The target is a globin.

Target sequence: MEYYESTLYELIGGAETIRRLVEAFYSKVAVHPDLKPIFPEDFTEVKEKQYLFLTQFFGGPPLYSNVYGHPMLRARHMQFPVTPTRVQAWLSCMSAAMDEIGLEGTYRDAMFERLKMTAHHMMNTPEEKEAT

Starting nanobody, numbered sequentially along the chain: QVQLQESGGGLVQPGGSLRLSCAASGRTFSYDDMSWFRQAPGKEREFVAVATMGGASTFYADSVQGRFTVSRDDAKNTVYLQMNSLKPEDTAVYYCAIEVIFFGLGSRSYWGQGTQVTVSA

Predicted starting complex, target first:
Amino acid sequence: MEYYESTLYELIGGAETIRRLVEAFYSKVAVHPDLKPIFPEDFTEVKEKQYLFLTQFFGGPPLYSNVYGHPMLRARHMQFPVTPTRVQAWLSCMSAAMDEIGLEGTYRDAMFERLKMTAHHMMNTPEEKEAT
Amino acid sequence: QVQLQESGGGLVQPGGSLRLSCAASGRTFSYDDMSWFRQAPGKEREFVAVATMGGASTFYADSVQGRFTVSRDDAKNTVYLQMNSLKPEDTAVYYCAIEVIFFGLGSRSYWGQGTQVTVSA
């Protein structure tokens, strides 16, 4: 018996959907007070890196690791404190971007849950430290 | 709570083989990079190998290319390092690391306690 397994990447429409998602996401980041200050004014490079990352994250081709998988290149990842406020803002912008491009149903729920789980494991700075 | 536990280190003769294992607990790491680093006495910690997220790609330091193989078993939440053709200069404490990389938000690393590998005649 032969089985075909599709990735989330394939099930949502592949590269075209990821590009639409990234464009919608950064349109929301650009005006979000908790995210805008930590991103560059020109989003061209971050959009491309985000496209490569999300493609691989959802089971598509290993586009991010082929470029940035070597440890010597990891210092070039965006590195800043990950607070509860930033995680909520990031997930909110992503959820709104998914709404805008029409991602719905069980595939969207699976994508968002995976993003949420990973984002929560990234937290490294308590909110109280930033109050001063 | 995330914990990483390395095992499989030991004393081996030049030309010998060892297989290191690193079992992760506290969450599933199928979507994260699983890496090996090593630190010899008096030297800085250095990269050895990585099995990237989703299991799609592997990368190796030049000094181990062709002799070491990294692999992962996501069902067991475990990464392995097969070390063949061992040399005295491979003597080090070997560390397992899991790197949660999420472009657009940040990154976080988890480290094991290390396991000693000694290659001696």
């Amino acid at each position: 018996m032969e089985y075909y397994e599709s990735t989330l990447y394939e099930l949502i429409g592949g590269a075209e959907t990821i590009r639409r998602l990234v464009e919608a996401f950064y349109s929301k980041v650009a005006v979000h007070p908790d995210l805008k200050p930590i991103f560059p004014e020109d989003f061209t490079e971050v959009k491309e890196k985000q496209y490569l990352f999300l493609t691989q994250f959802f089971g598509g081709p290993p586009l991010y690791s082929n470029v940035y998988g070597h440890p010597m290149l990891r210092a070039r990842h965006m590195q800043f404190p990950v607070t509860p406020t930033r995680v909520q803002a990031w997930l909110s912008c992503m959820s709104a971007a998914m709404d805008e491009i029409g991602l719905e149903g069980t595939y969207r729920d699976a994508m968002f849950e995976r993003l949420k789980m990973t984002a929560h494991h990234m937290m490294n700075t308590p909110e109280e430290k930033e109050a001063t | 709570q995330v914990q990483l536990q390395e095992s499989g280190g030991g004393l081996v003769q030049p030309g010998g083989s060892l297989r290191l294992s690193c079992a992760a607990s506290g969450r599933t790491f199928s979507y994260d990079d699983m890496s090996w680093f090593r630190q010899a006495p008096g030297k800085e910690r250095e990269f050895v190998a990585v099995a990237t997220m989703g299991g799609a790609s592997t990368f190796y330091a030049d000094s181990v290319q062709g002799r070491f193989t990294v692999s992962r078993d996501d069902a067991k939440n475990t990464v392995y390092l097969q070390m063949n053709s061992l040399k005295p200069e491979d003597t080090a404490v070997y560390y397992c690391a899991i790197e949660v990389i999420f472009f657009g938000l940040g990154s976080r690393s988890y480290w094991g306690q290390g396991t000693q590998v000694t290659v001696s005649a």

All structures and outcomes here are computed predictions, not measurements.

## Design 1: G106D

With G106D, affinity for the target will probably increase. Gly106, in CDR3, only grazes the globin, whereas aspartate rests against the target's Phe80 and Met122. No salt bridge appears, so the benefit may come from added contact or a less flexible loop. This becomes the current lead.

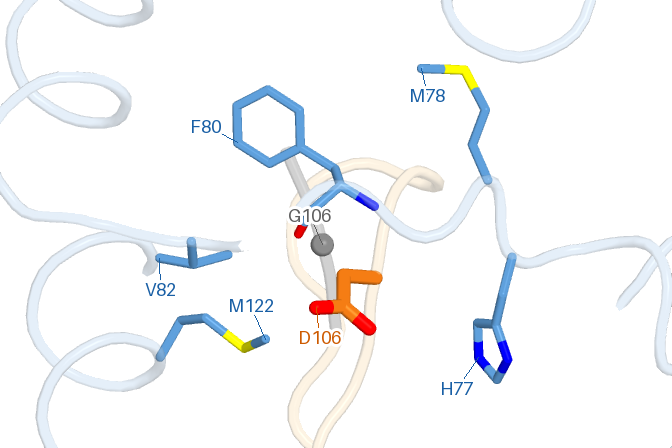
G106D, with the old residue gray, the new one orange and target residues blue, including Met78, Phe80 and Met122. Each close-up shows one of several predicted models, with close polar atoms joined by dashes; a bond that most other predictions lack is treated as absent in the text.

## Design 2: D33G and S109H

On this prediction, D33G with S109H would leave binding about the same. Position 33, in CDR1, has no lasting contact before or after. In CDR3, His109 gains hydrogen bonds to the target's Glu128, but bonds to a presumably mobile tail may be worth little. Neither swap is kept.

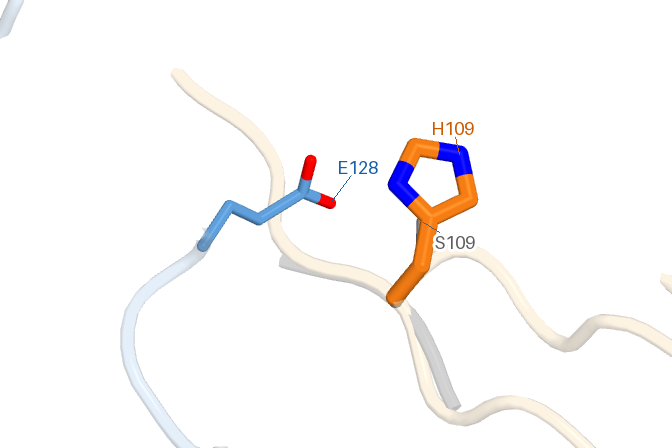
S109H beside the target's Glu128.

## Design 3: M53F and S109K

If M53F and S109K are tested together, they should come out far ahead of the current lead. The binder's new Phe53, in CDR2, meets the same target residues as methionine did, Phe53, Gln56 and Phe57, and its backbone hydrogen-bonds to Gln56. Lys109, like the serine before it, only skims the target's tail. A rigid ring against an aromatic patch seems the likelier explanation, though the swaps are not separated here. Both carry forward.

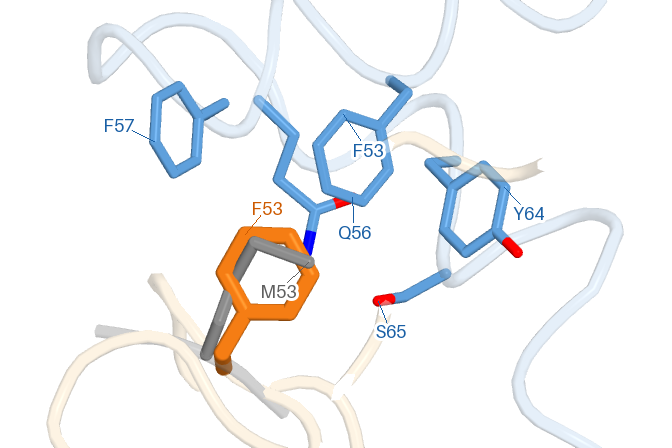
M53F with the target's Phe53, Gln56 and Phe57.

## Design 4: F103I and D106P

Applied to this binder, F103I and D106P yield a much looser predicted complex. Phe103, in CDR3, occupies a hydrophobic pocket formed by the target's Phe53, Phe57, Trp90, Leu115 and Thr118. Isoleucine sits instead toward target Lys49, Gln50 and Tyr64, while Pro106 trades target Phe80 and Met122 for Met78 and Val82. Both the missing ring and proline's constrained backbone could contribute, and the current lead stands.

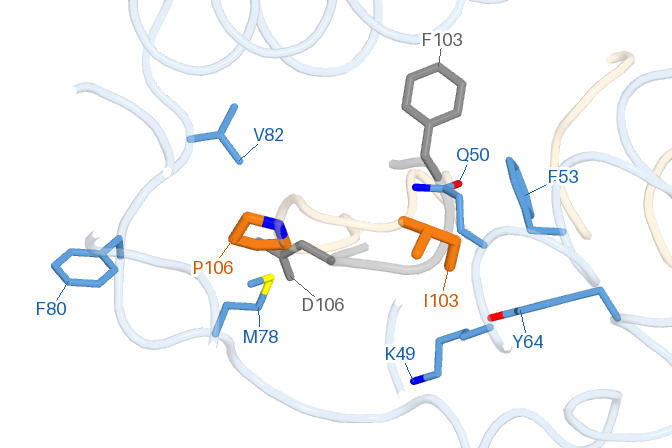
F103I and D106P among the target's Lys49, Gln50, Tyr64, Met78 and Val82.

## Design 5: F53I and F103M

With F53I and F103M, affinity will probably fall sharply. Ile53 hardly reaches the target's aromatic patch and loses the backbone bond to Gln56. Met103 still touches target Trp90, Leu115 and Thr118, but gives up Phe53 and Phe57. Both replacements are hydrophobic, which suggests that shape matters at one or both sites. The pair is dropped.

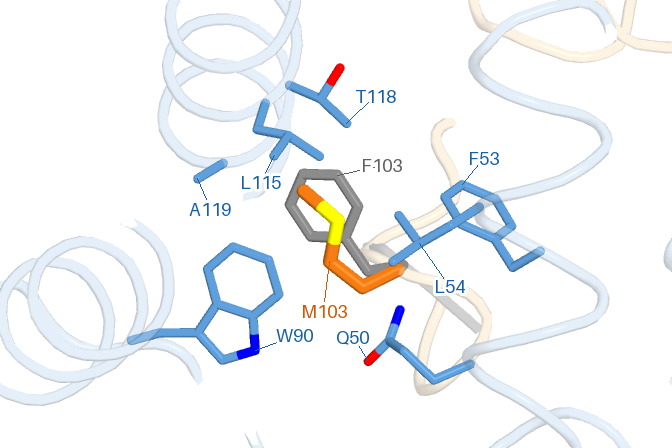
F103M with the target's Trp90, Leu115 and Thr118.

## Design 6: Y31K and F103I

As modelled, Y31K with F103I would make binding much weaker. Tyr31, in CDR1, lies against the target's Phe57, Arg114 and Met117 and hydrogen-bonds to that arginine. Lysine finds the backbone of Phe57 but puts a positive charge near Arg114. Ile103 again leaves the pocket, and the nanobody shifts on the target. Repulsion and lost packing are both plausible costs, and neither swap stays.

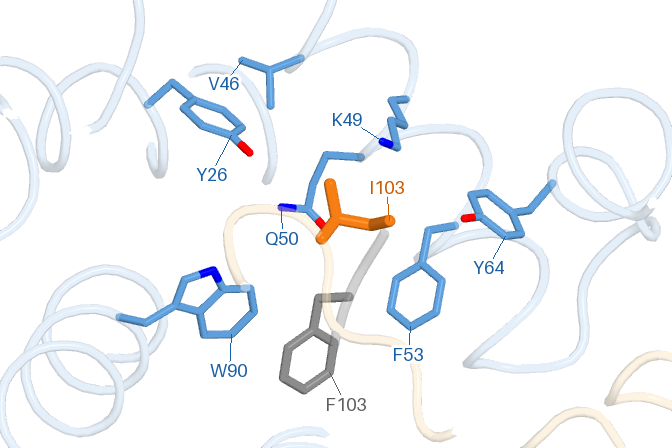
F103I near the target's Lys49, Gln50, Phe53 and Tyr64.

## Design 7: F103V and R108F

If tested, F103V with R108F should fall behind the current lead. The short valine loses the packing against target Phe57, Trp90, Leu115 and Thr118. Arg108, in CDR3, hydrogen-bonds to the target backbone at Met122 and Thr125, which a phenyl ring cannot do, and Phe108 retains only contact with Met122. The binder also repositions, and the lead is unchanged.

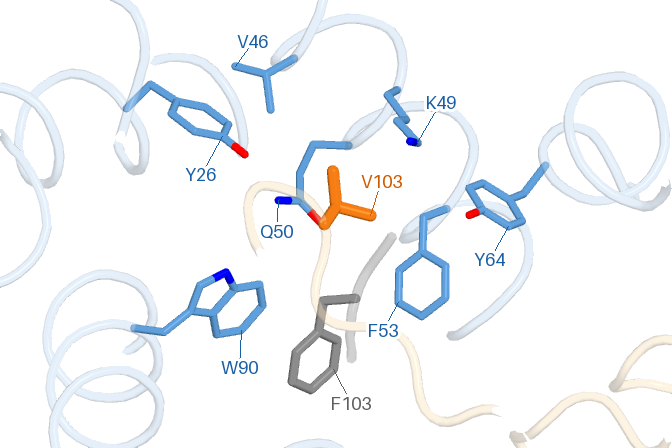
F103V near the target's Lys49, Gln50, Phe53 and Trp90.

## Design 8: F103G and R108Y

F103G and R108Y together yield what is predicted to be a far looser binder. Glycine has no side chain to fill the pocket, and Tyr108 touches target Met122 without making arginine's hydrogen bonds. New contacts between the binder's Tyr110 and the target's His121 apparently cannot compensate. Both swaps are discarded.

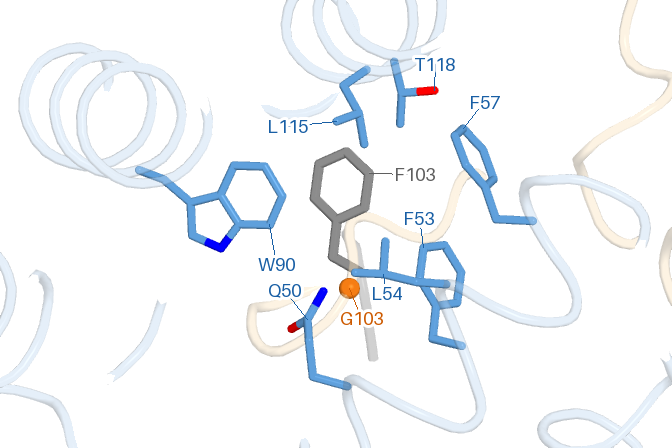
F103G with the target's Gln50, Phe53 and Trp90.

## Design 9: F103V and R108Y

With F103V and R108Y, affinity will probably drop steeply. Val103 again settles by target Lys49, Gln50 and Phe53, Tyr108 keeps only Met122, and the binder moves. The sequence differs from design 7 by just a hydroxyl at position 108, and the contacts do not clearly explain the larger penalty. The current lead holds.

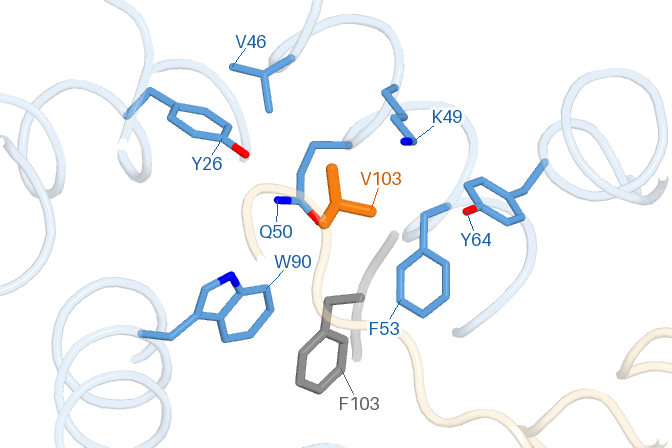
F103V beside the target's Lys49, Gln50 and Phe53.

## Design 10: F102L and L105T

On this prediction, the CDR3 swaps F102L and L105T would weaken binding. Leu102 keeps the target's Phe80, Val82, Ala119 and Met122 and adds Thr118, but loses Val87 and Trp90. Thr105 exchanges leucine's contacts with target Phe39 and Phe80 for Met78. A smaller, more polar side chain may suit those rings poorly, although either swap could be responsible. Neither is retained.

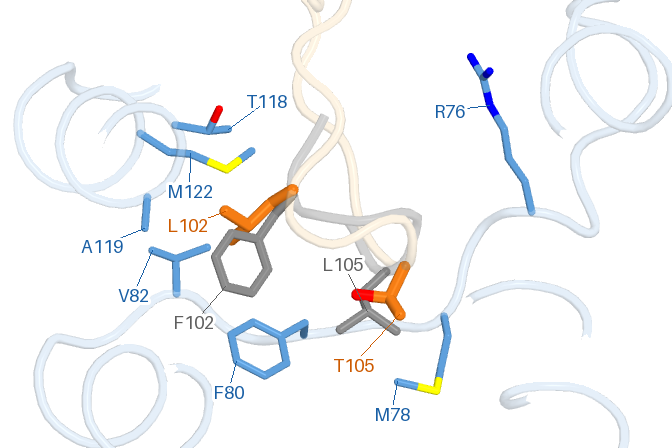
F102L and L105T with the target's Met78, Phe80, Val82 and Met122.

## Design 11: F53I

Tested alone, F53I should finish far behind the current lead. Isoleucine merely brushes the target's Phe53, Gln56 and Ser65, losing Phe57 and the backbone bond to Gln56. Since methionine and phenylalanine both span this patch, the shorter, beta-branched side chain probably lacks the reach. This swap could account for design 5 by itself, leaving the effect of Met103 uncertain. The binder keeps Phe53.

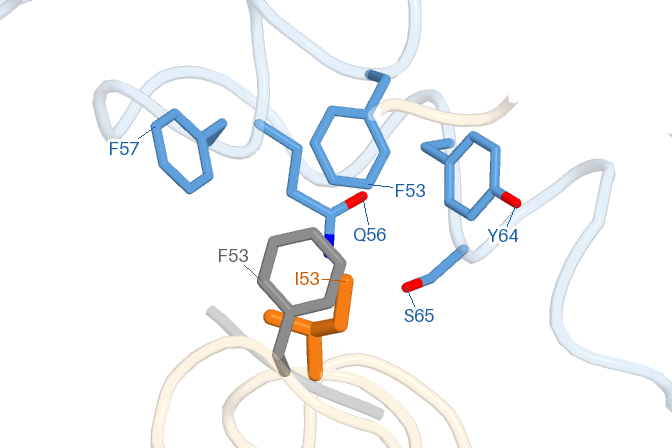
F53I with the target's Phe53, Gln56, Phe57 and Ser65.

## Design 12: F102I and Y110L

Applied to the current lead, F102I and Y110L yield a tighter predicted binder. Ile102 holds the target's Phe80, Val82 and Met122 but releases Val87, Trp90 and Ala119. The binder's Phe103 now covers those residues, moving away from target Phe53, Phe57 and Leu115. Leu110 lies along target Thr125 and Pro126 without tyrosine's hydrogen bond. A smaller residue at 102 may let the neighboring ring seat better, but neither swap is isolated. Both carry forward.

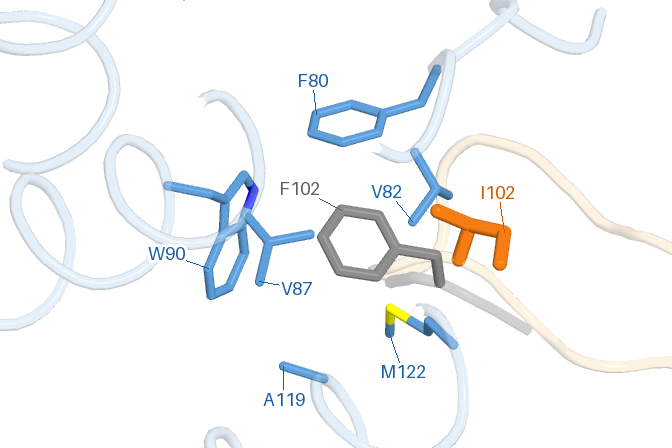
F102I with the target's Phe80, Val82 and Met122.

## Design 13: A56Y and R108S

With A56Y and R108S, affinity will probably decrease. In CDR2, Ala56 touches the target's Pro62, while the bulkier tyrosine finds no stable partner. Arg108 in the current lead contacts target Val82, bonds to the Thr125 backbone and forms a salt bridge with Glu127. Short, neutral serine does none of this. Either loss could matter, and the pair is set aside.

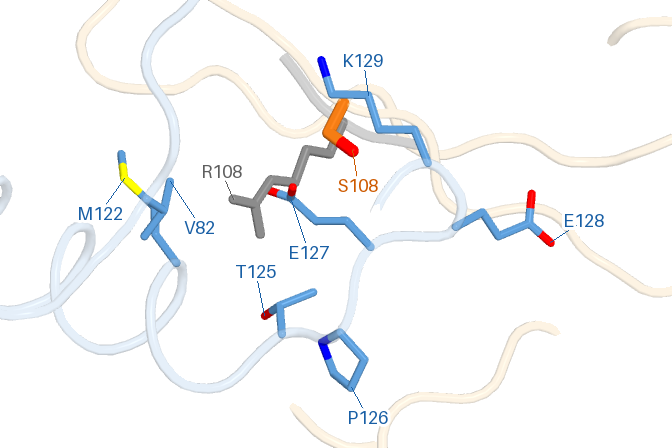
R108S near the target's Val82, Thr125 and Glu127.

## Design 14: Y31F and L105G

As computed, Y31F with L105G would make binding weaker. Phe31 stays against the target's Phe57 and Arg114 but lacks the hydroxyl to bond with the arginine. Gly105 gives up leucine's packing against target Phe39 and Met78, along with backbone bonds to Lys49 and Met78, and bonds to Tyr64 instead. Neighboring CDR3 contacts rearrange, perhaps because glycine loosens the loop. The lead stays as it is.

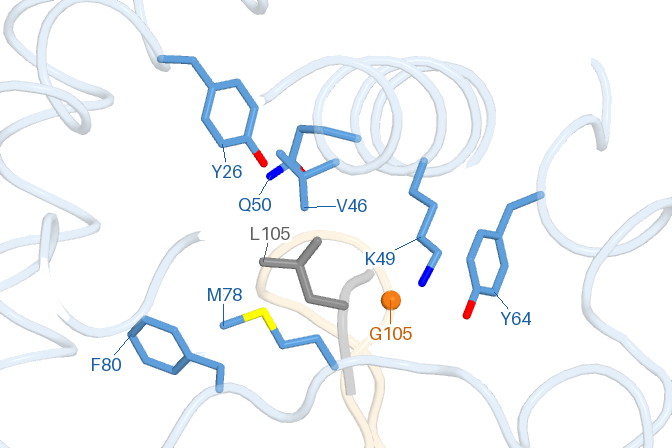
L105G with the target's Lys49, Tyr64 and Met78.

## Design 15: Y31F and R108Y

If Y31F and R108Y are tested, they should trail the current lead by a wide margin. Phe31 retains only the target's Phe57, and Tyr108 scarcely reaches target Met122 and Thr125. The hydrogen bonds to Arg114 and Thr125 and the salt bridge to Glu127 disappear together, which plausibly explains the large loss. Neither swap is adopted.

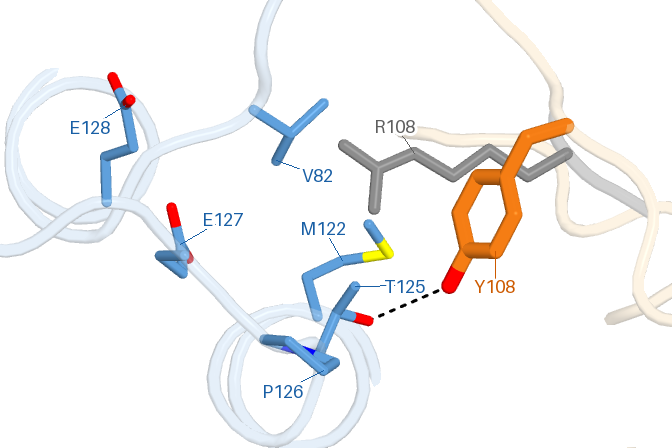
R108Y near the target's Met122, Thr125 and Glu127.

## What this target wants

The best design overall is design 12, which carries M53F, F102I, G106D, S109K and Y110L. Its interface is confidently modelled, and it is predicted to bind far better than the starting nanobody.

Final sequence: QVQLQESGGGLVQPGGSLRLSCAASGRTFSYDDMSWFRQAPGKEREFVAVATFGGASTFYADSVQGRFTVSRDDAKNTVYLQMNSLKPEDTAVYYCAIEVIIFGLDSRKLWGQGTQVTVSA

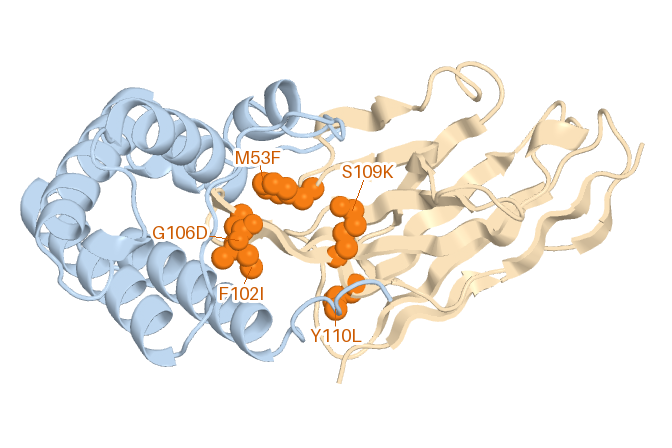
The final complex, with the target pale blue, the binder pale orange and side chains that differ from the start as orange spheres.

The predictions favor aromatic rings at binder positions 53 and 103: the first against the target's Phe53 and Phe57, the second beside its Trp90. The case for position 53 is direct, whereas every replacement of Phe103 loses in company with another swap. Around Phe103, they favor aliphatic Ile102 and Leu105 against the target's hydrophobic loop residues, and aspartate over glycine at 106. Lys109 and Leu110 are compatible, but their individual contributions are unknown.

At the edges, the favored designs keep polar partners: Tyr31 for the target's Arg114, and Arg108 for its Thr125 backbone and Glu127. The predictions argue against isoleucine at binder position 53. On the evidence of paired swaps, they also disfavor shrinking 103 or 105, a bulky ring at 56, proline at 106, and replacing Tyr31 or Arg108 with side chains that cannot make the same bonds.